# Mutating a minibinder against an SCP2 domain

The target was an SCP2 domain-containing protein from Pseudomonadota, possibly a single domain of a longer chain.

Target sequence: MIEKLPELVNNNEALIRRGRWLNDVFLVEVGEIQYLVHVAAGRVECVETGPFVMPSWTFAIRGSEATWTRFWQSVPAPGDNDLFALRKTGEMTIEGNLKPFMANLIYVKEVLAMPRLLDDKT

Starting 68-residue minibinder: DKKEKRYRIIDKIIKIAKKIIKEKKGSKKEIEKALFKAFKKFMEKNGLDDFYSLEELKETAKFLVDLQ

Structure prediction before any mutation:
């Protein structure tokens, strides 16, 4: 899912433009697996898959595999479609330097929703 | 540069939000609407409309209320 982000994001010029301000690495945790998402001016340059030793990232978004499975449904249920709703219930966490996250809030939400477009809607 | 200015705008938005949250009584939705209106007014008054969309200001207001 997360490893497909370069393909999913970099073919979407409107999304790249929305994220043009973001030049950071953020962490996504899906259960026990961690990913580092490298963003340069709204392009996802690469995704590194864990395990990591002392990784460097600006902000992190964490959730269980089950939580991400519900979020990635092609049409998620209300409450499962929104990172903020999942954070409010404690099913996701958003931590670290929150300034780049808030400055690129819609971009990050849209990037993390891109796997909903994958054909193997598992 | 424009990235740094966008981040400085976040600092000012946070200050506006803290003041309103501290002073305003109401539901989370009422406070969220007050934050959005204040953010929009701040952006318009300072000629910063190109830095954030209305959608971004609405979501920022929602996030800041939920952090409290």
């Amino acid at each position: 899912m997360i490893e497909k982000l370069p393909e999913l994001v970099n073919n979407n010029e409107a999304l790249i433009r929305r994220g043009r301000w973001l030049n950071d690495v953020f962490l996504v945790e899906v259960g026990e697996i961690q990913y580092l998402v490298h963003v340069a001016a709204g392009r996802v340059e690469c995704v590194e898959t864990g395990p990591f030793v002392m990784p460097s990232w600006t902000f992190a978004i964490r959730g269980s595999e089950a939580t991400w499975t519900r979020f990635w449904q092609s049409v998620p249920a209300p409450g499962d479609n929104d990172l903020f709703a999942l954070r409010k219930t404690g099913e996701m966490t958003i931590e670290g330097n929150l300034k780049p996250f808030m400055a690129n809030l819609i971009y990050v939400k849209e990037v993390l929703a891109m796997p909903r477009l994958l054909d193997d809607k598992t | 540069d424009k990235k740094e200015k966008r981040y400085r705008i976040i600092d000012k938005i946070i200050k506006i939000a803290k003041k309103i949250i501290k002073e305003k009584k109401g539901s989370k939705k009422e406070i969220e609407k007050a934050l959005f209106k204040a953010f929009k007014k701040f952006m318009e008054k300072n000629g910063l409309d190109d830095f954030y969309s209305l959608e971004e200001l609405k979501e920022t207001a929602k996030f800041l209320v939920d952090l409290q």

The target site was mostly helical, with a largely hydrophobic stretch from L98 to I106 joined by W21 and F84. Its polar residues included R18, N23, D82, K99 and K109. The binder met it mainly through helices 1 and 3. All structures and binding effects were computed, not measured.

Each round was compared with the reference, the best design up to that point.

## Round 1: K3E

Binder K3, in helix 1, only grazed target W21 and N23. Glutamate gave a predicted gain and entered the reference. E3 hydrogen-bonded to target N23, probably anchoring the start of the helix.

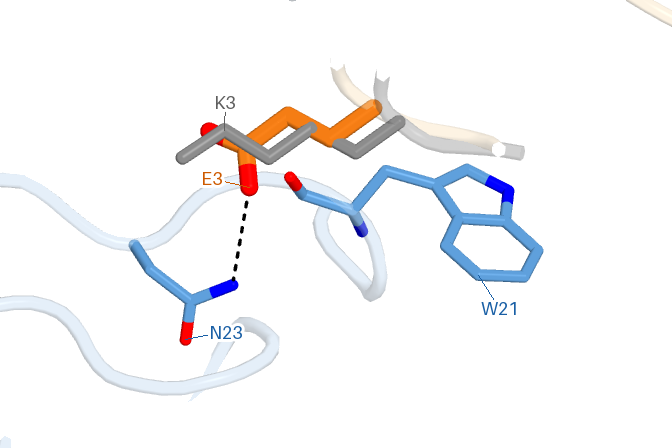
K3E beside target W21 and N23, with the old side chain gray, the new one orange and target residues blue. These views use one predicted model apiece and draw its polar contacts as dashes; the text follows the consensus of the predictions, so the two can differ.

## Round 2: I10V and E59V

Binder I10 rested on target M102 and A103. E59, in helix 3, touched target I106 and formed a salt bridge with K109, close to the like-charged D82. The pair caused a large predicted loss and was dropped. V10 retained its partners and added target K99, while V59 traded its own for F84. The broken salt bridge may have contributed.

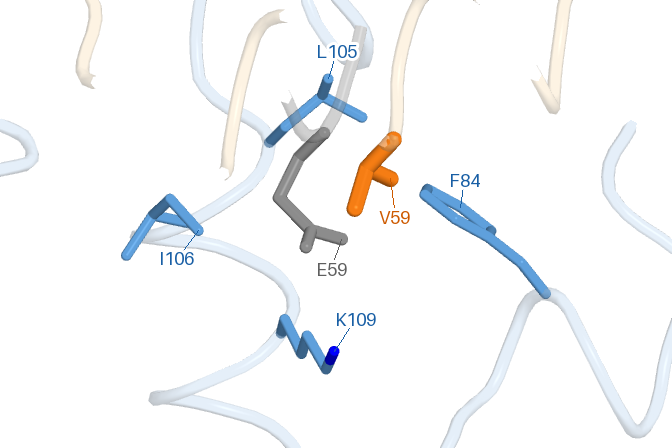
E59V with target F84, L105, I106 and K109.

## Round 3: R6G and Y52V

Binder R6 lay against target W21 and hydrogen-bonded to the backbone of A103, a residue also touched by Y52 in the binder's loop. The mutant ranked far worse and was discarded. It could not be placed reliably on the target. Glycine may have cost both an anchor and helix stability, but neither mutation was tested alone.

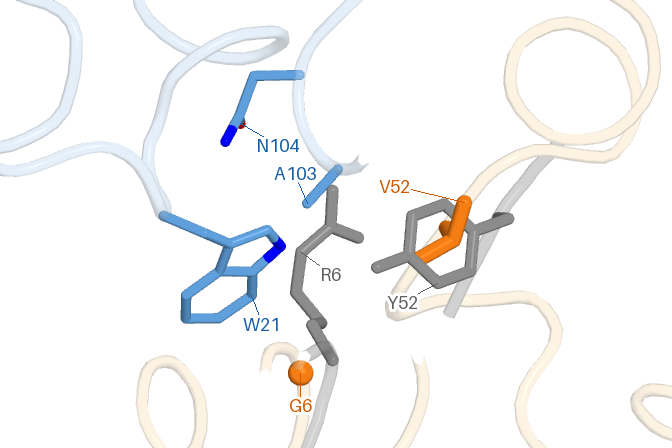
R6G and Y52V with target W21, A103 and N104.

## Round 4: I10V

Binder I10, which contacted target M102 and A103, was now shortened on its own. The result was a poorer predicted binder, so isoleucine stayed. V10 reached target K99, M102 and A103, but binder Y52 lost A103, suggesting an altered fit. The milder loss implied that E59V had added harm in round 2.

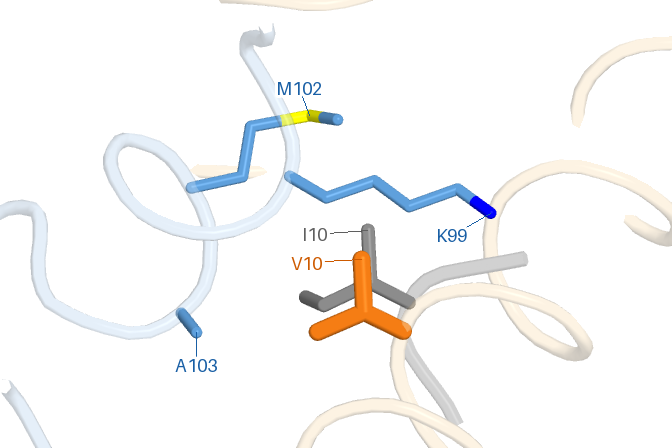
I10V with target K99, M102 and A103.

## Round 5: E59V and K62M

Binder E59 and K62 formed salt bridges with target K109 and D82, respectively, and touched I106 and F84. Replacing both was predicted to be very harmful, and the reference stood. V59 met target F84 and M62 met K88. Without either charge pair, helix 3 probably sat differently.

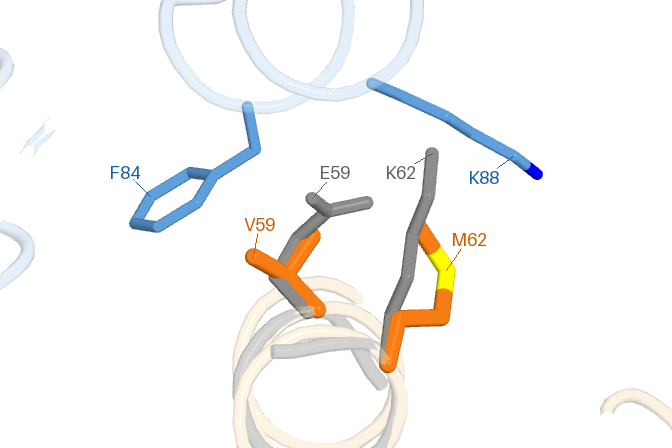
E59V and K62M with target F84 and K88, the old binder overlaid on the new pose.

## Round 6: Y7L and Y52F

Binder Y7 covered target K99, P100 and A103, and Y52 also touched A103. This design ranked better and became the reference. L7 kept target K99 and P100, F52 kept A103, and binder E3 settled against W21. Shedding hydroxyl groups may have suited this largely nonpolar patch, though the credit could not be divided.

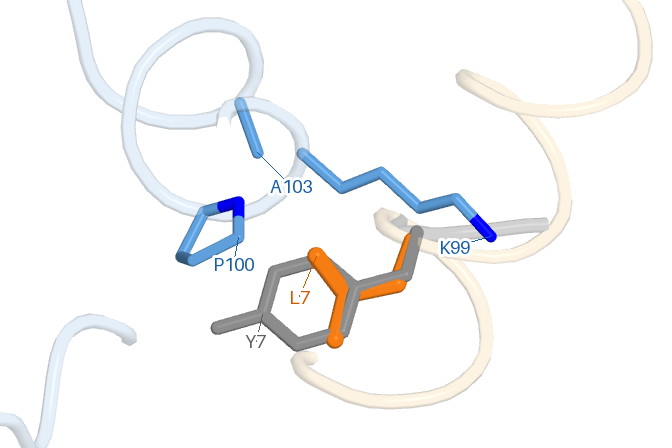
Y7L with target K99, P100 and A103.

## Round 7: E3Q and E59A

Binder E3 contacted target W21 and N23, while E59 contacted I106 and K109. The mutant was a much poorer predicted binder and was set aside. Q3 preserved its contacts. A59 touched target L105 and I106 without a salt bridge, and binder K62 left F84. The visible disruption lay in helix 3, but either lost charge could have mattered.

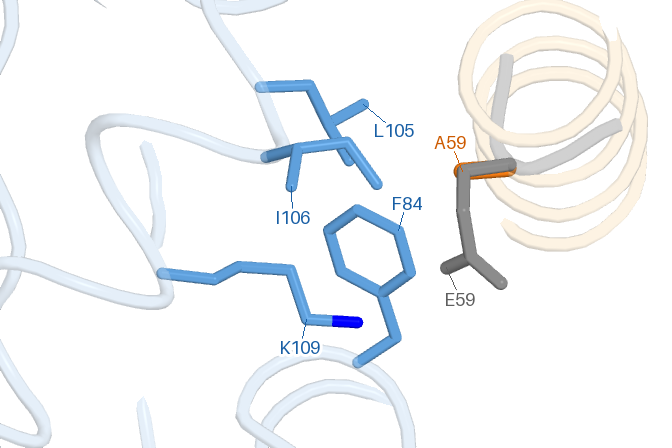
E59A with target F84, L105, I106 and K109.

## Round 8: F51L and T60L

Binder F51 skimmed target W21, and T60 only just reached M102 and L105. A predicted gain followed, and both mutations were carried forward. L51 had no persistent target contact, whereas L60 nestled against target M102 and L105. Replacing a small polar group with a larger hydrophobic one plausibly filled space there, although F51L may also have helped.

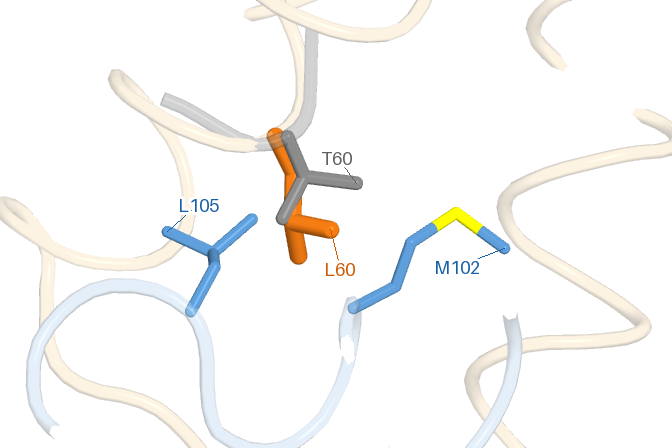
T60L with target M102 and L105.

## Round 9: E56A and E59S

Both binder glutamates leaned on target I106, and E59 also engaged L105 and K109. The pair ranked worse and was not kept. A56 only brushed target L105 and I106, and S59 retained just L105. The short side chains probably left I106 poorly covered, besides giving up the salt bridge.

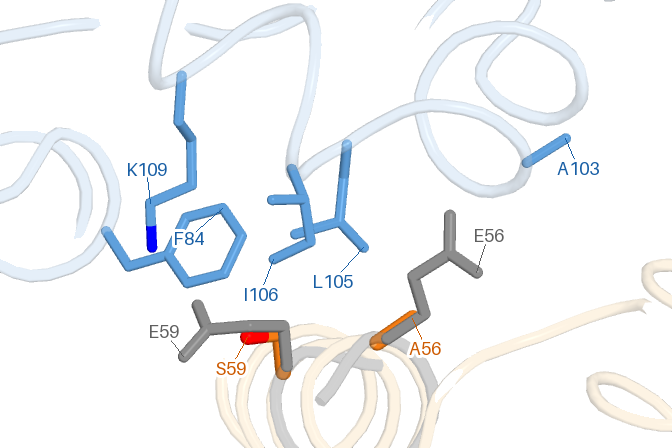
E59S and E56A with target F84, A103, L105, I106 and K109.

## Round 10: S53D

Binder loop residue S53 had no regular partner on the target. Aspartate was predicted to be harmless but no improvement, so serine remained. D53 formed a salt bridge with target R18, whose value may have been offset by the cost of shedding water.

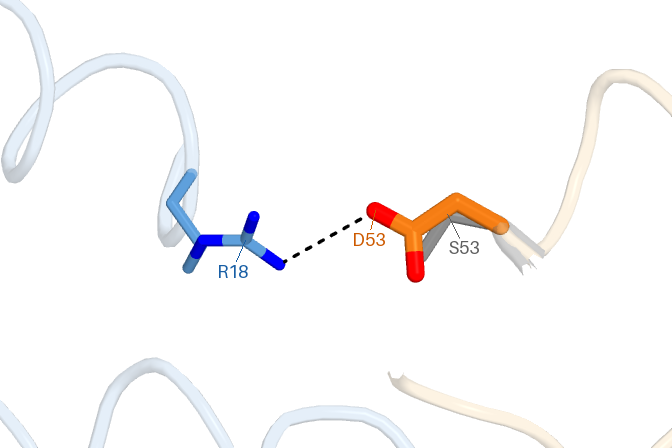
S53D with target R18.

## Round 11: E59K

This mutation reversed the charge of binder E59, which touched target L105 and I106 and paired with K109. It brought a predicted loss and was rejected. K59 kept the nonpolar contacts but sat near the positive K109, and binder K62 lost target D82 and F84. Repulsion probably unsettled this part of the interface.

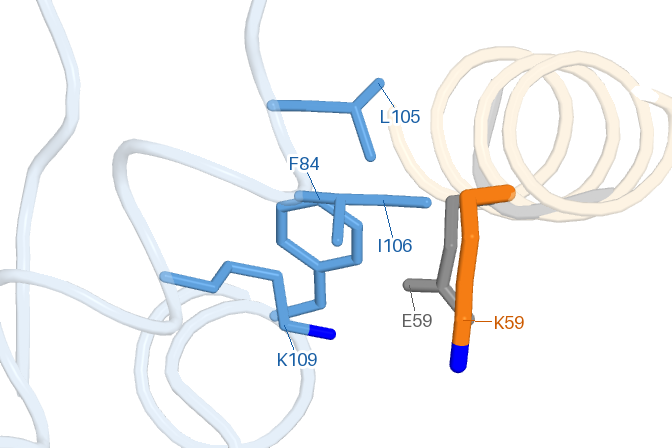
E59K with target F84, L105, I106 and K109.

## Round 12: I13S

Binder I13, in helix 1, made no lasting contact with the target. Serine ranked about the same and was not adopted. It also stayed clear of the target, which likely explained the tolerance.

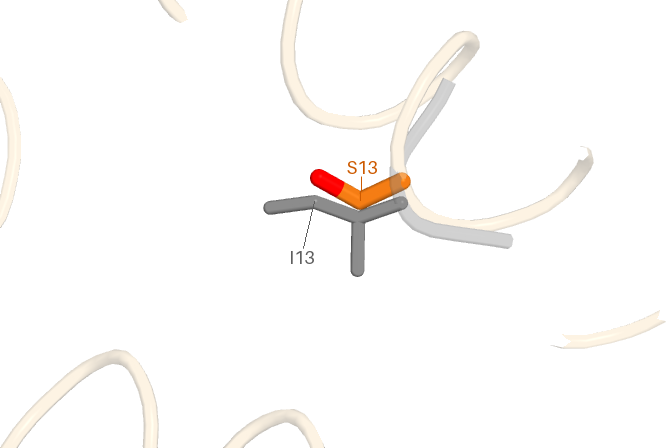
I13S, with no target residue near enough to draw.

## Round 13: R8Q

Binder R8 likewise lacked a consistent target partner. There was neither a predicted gain nor a loss, and the reference held. Q8 found no partner either, so this charge seemed dispensable.

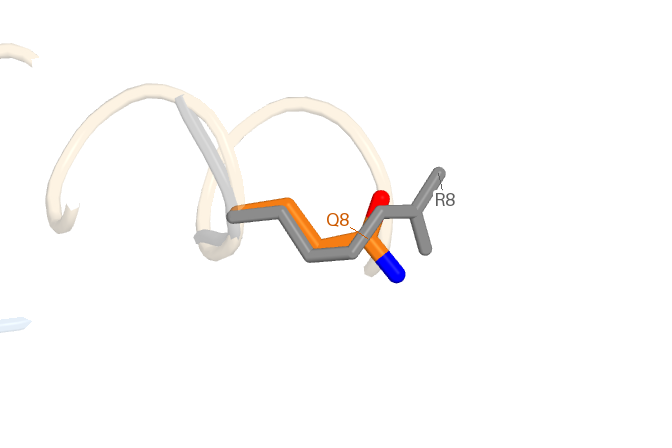
R8Q, with no target residue within drawing range.

## Round 14: D11E and L67M

Binder D11 formed a salt bridge with target K99, and L67 lightly touched R87. Predicted binding was essentially unchanged, and neither mutation was retained. E11 preserved the bridge, as its charge would suggest, while M67 reached target L98 to no evident benefit.

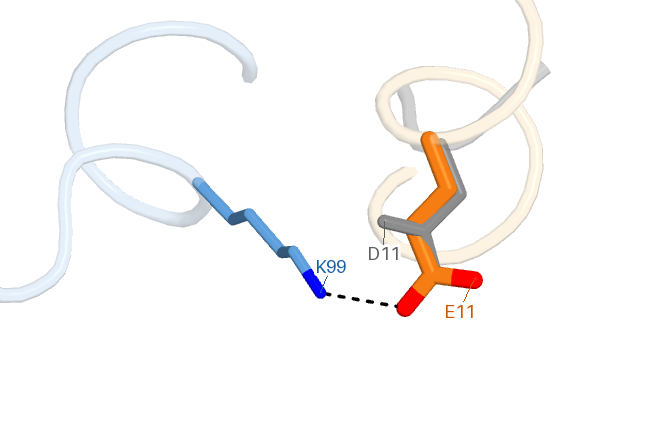
D11E with target K99.

## Round 15: I14D

Binder I14 sat against target M102. Aspartate was predicted to be neutral and was not carried forward. D14 made no stable target contact. Binder I10, L60 and L64 may have covered M102 well enough without it.

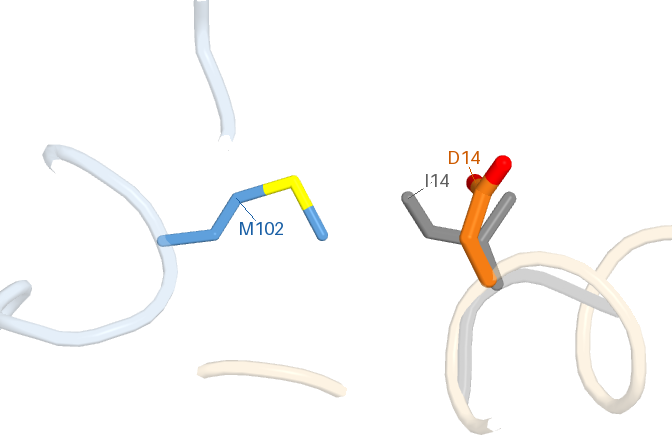
I14D with target M102.

## Round 16: E3H and E56M

Binder E3 touched target W21 and hydrogen-bonded to N23, while E56 lay on I106. The combination was predicted to be harmful and was dropped. H3 bonded to the target W21 backbone instead, M56 spread over A103, L105 and I106, and binder F52 lost A103. The lost interactions may have outweighed methionine's wider reach, but neither mutation was isolated.

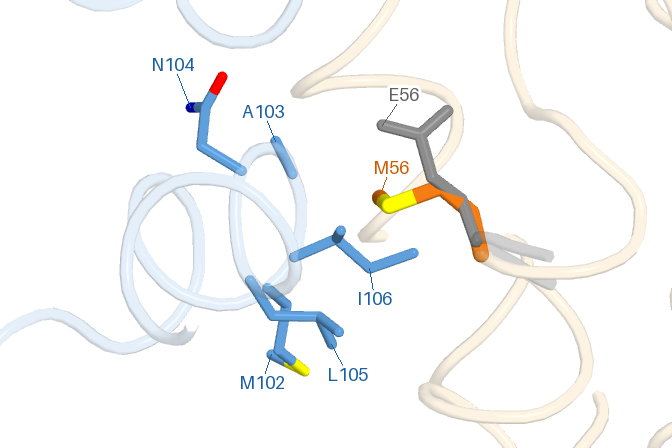
E56M with target M102, A103, N104, L105 and I106.

## Round 17: S53D and L67M

Binder S53 had no settled target contact, and L67 grazed target R87. The design ranked about level with the reference, which stayed. Binder D53 and E56 both formed salt bridges with target R18, and M67 brushed R87 and L98. Extra pairing with R18 again appeared to add little.

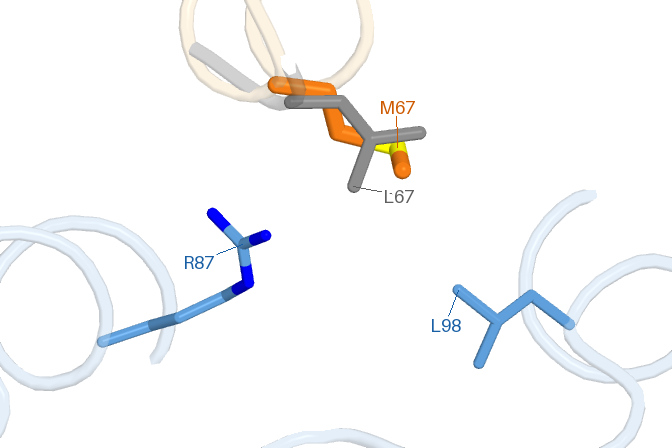
L67M with target R87 and L98.

## Round 18: K58R

Binder K58, in helix 3, did not consistently reach the target. The swap was predicted to be harmless, without displacing the reference. R58 kept the charge and remained off the interface, presumably leaving it undisturbed.

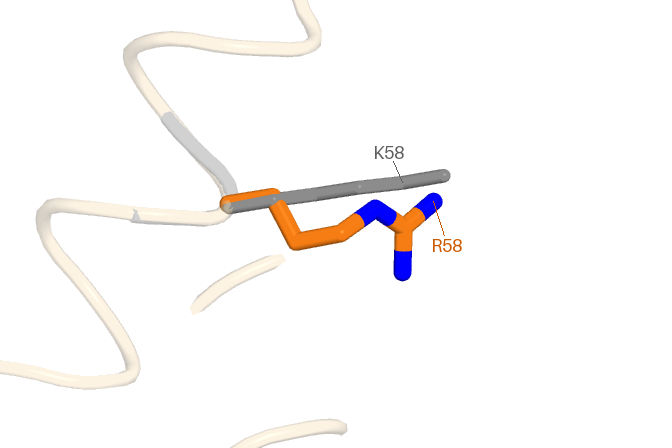
K58R, with no target residue close enough to show.

## Round 19: E59A and F63L

Binder E59 engaged target L105, I106 and K109, while F63 sat among F84, R87, L98, F101 and M102. The mutant was a comparable predicted binder and was not adopted. A59 touched target I106, and L63 touched F84 and L105. Binder K62 lost target D82 and F84, and L60 lost L105. The contacts did not explain the tolerance, which suggested that the need for E59 depended on its neighbours.

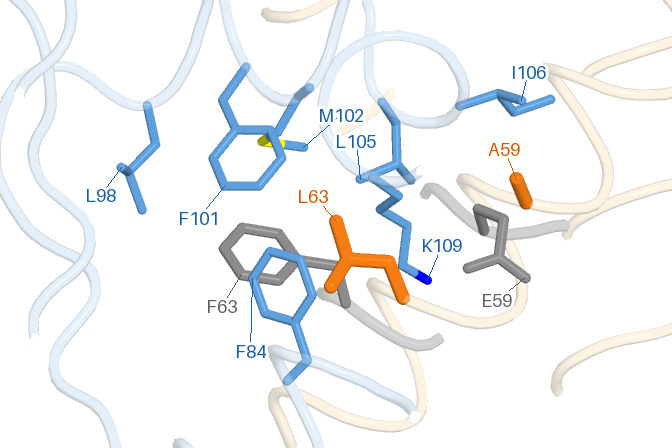
F63L and E59A with target F84, L98, F101, M102, L105, I106 and K109.

## The final design

The best design came from round 8 and carried K3E, Y7L, F51L, Y52F and T60L. It ranked far better than the start and had a confidently predicted interface.

Final sequence: DKEEKRLRIIDKIIKIAKKIIKEKKGSKKEIEKALFKAFKKFMEKNGLDDLFSLEELKELAKFLVDLQ

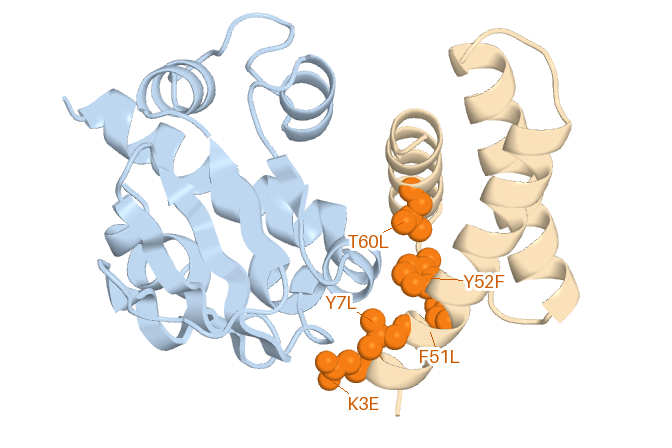
The final complex, with the target pale blue, the binder pale orange and side chains that differ from the start as orange spheres.

## What this target wanted from a binder

The predictions favored hydrophobic cover over target L98 to L105, supplied by binder L7, I10, F52, L60, F63 and L64. Isoleucine outranked valine at position 10, while L7 with F52, and L51 with L60, were supported only as pairs.

Around that core, they favored glutamate at binder position 3, facing target N23, and complementary charges in helix 3: E59 for target K109 and K62 for D82. Binder R6, against target W21 and A103, and E56, against I106, also appeared worth keeping, though both were changed only alongside other residues.

The main things to avoid were a positive charge at binder position 59 and the R6G and Y52V combination. Neutral replacements for E59 were also risky, ranking worse in every pairing except with F63L. Extra salt bridges to target R18 brought no predicted gain, and binder positions 8, 13, 14 and 58 tolerated the mutations tried.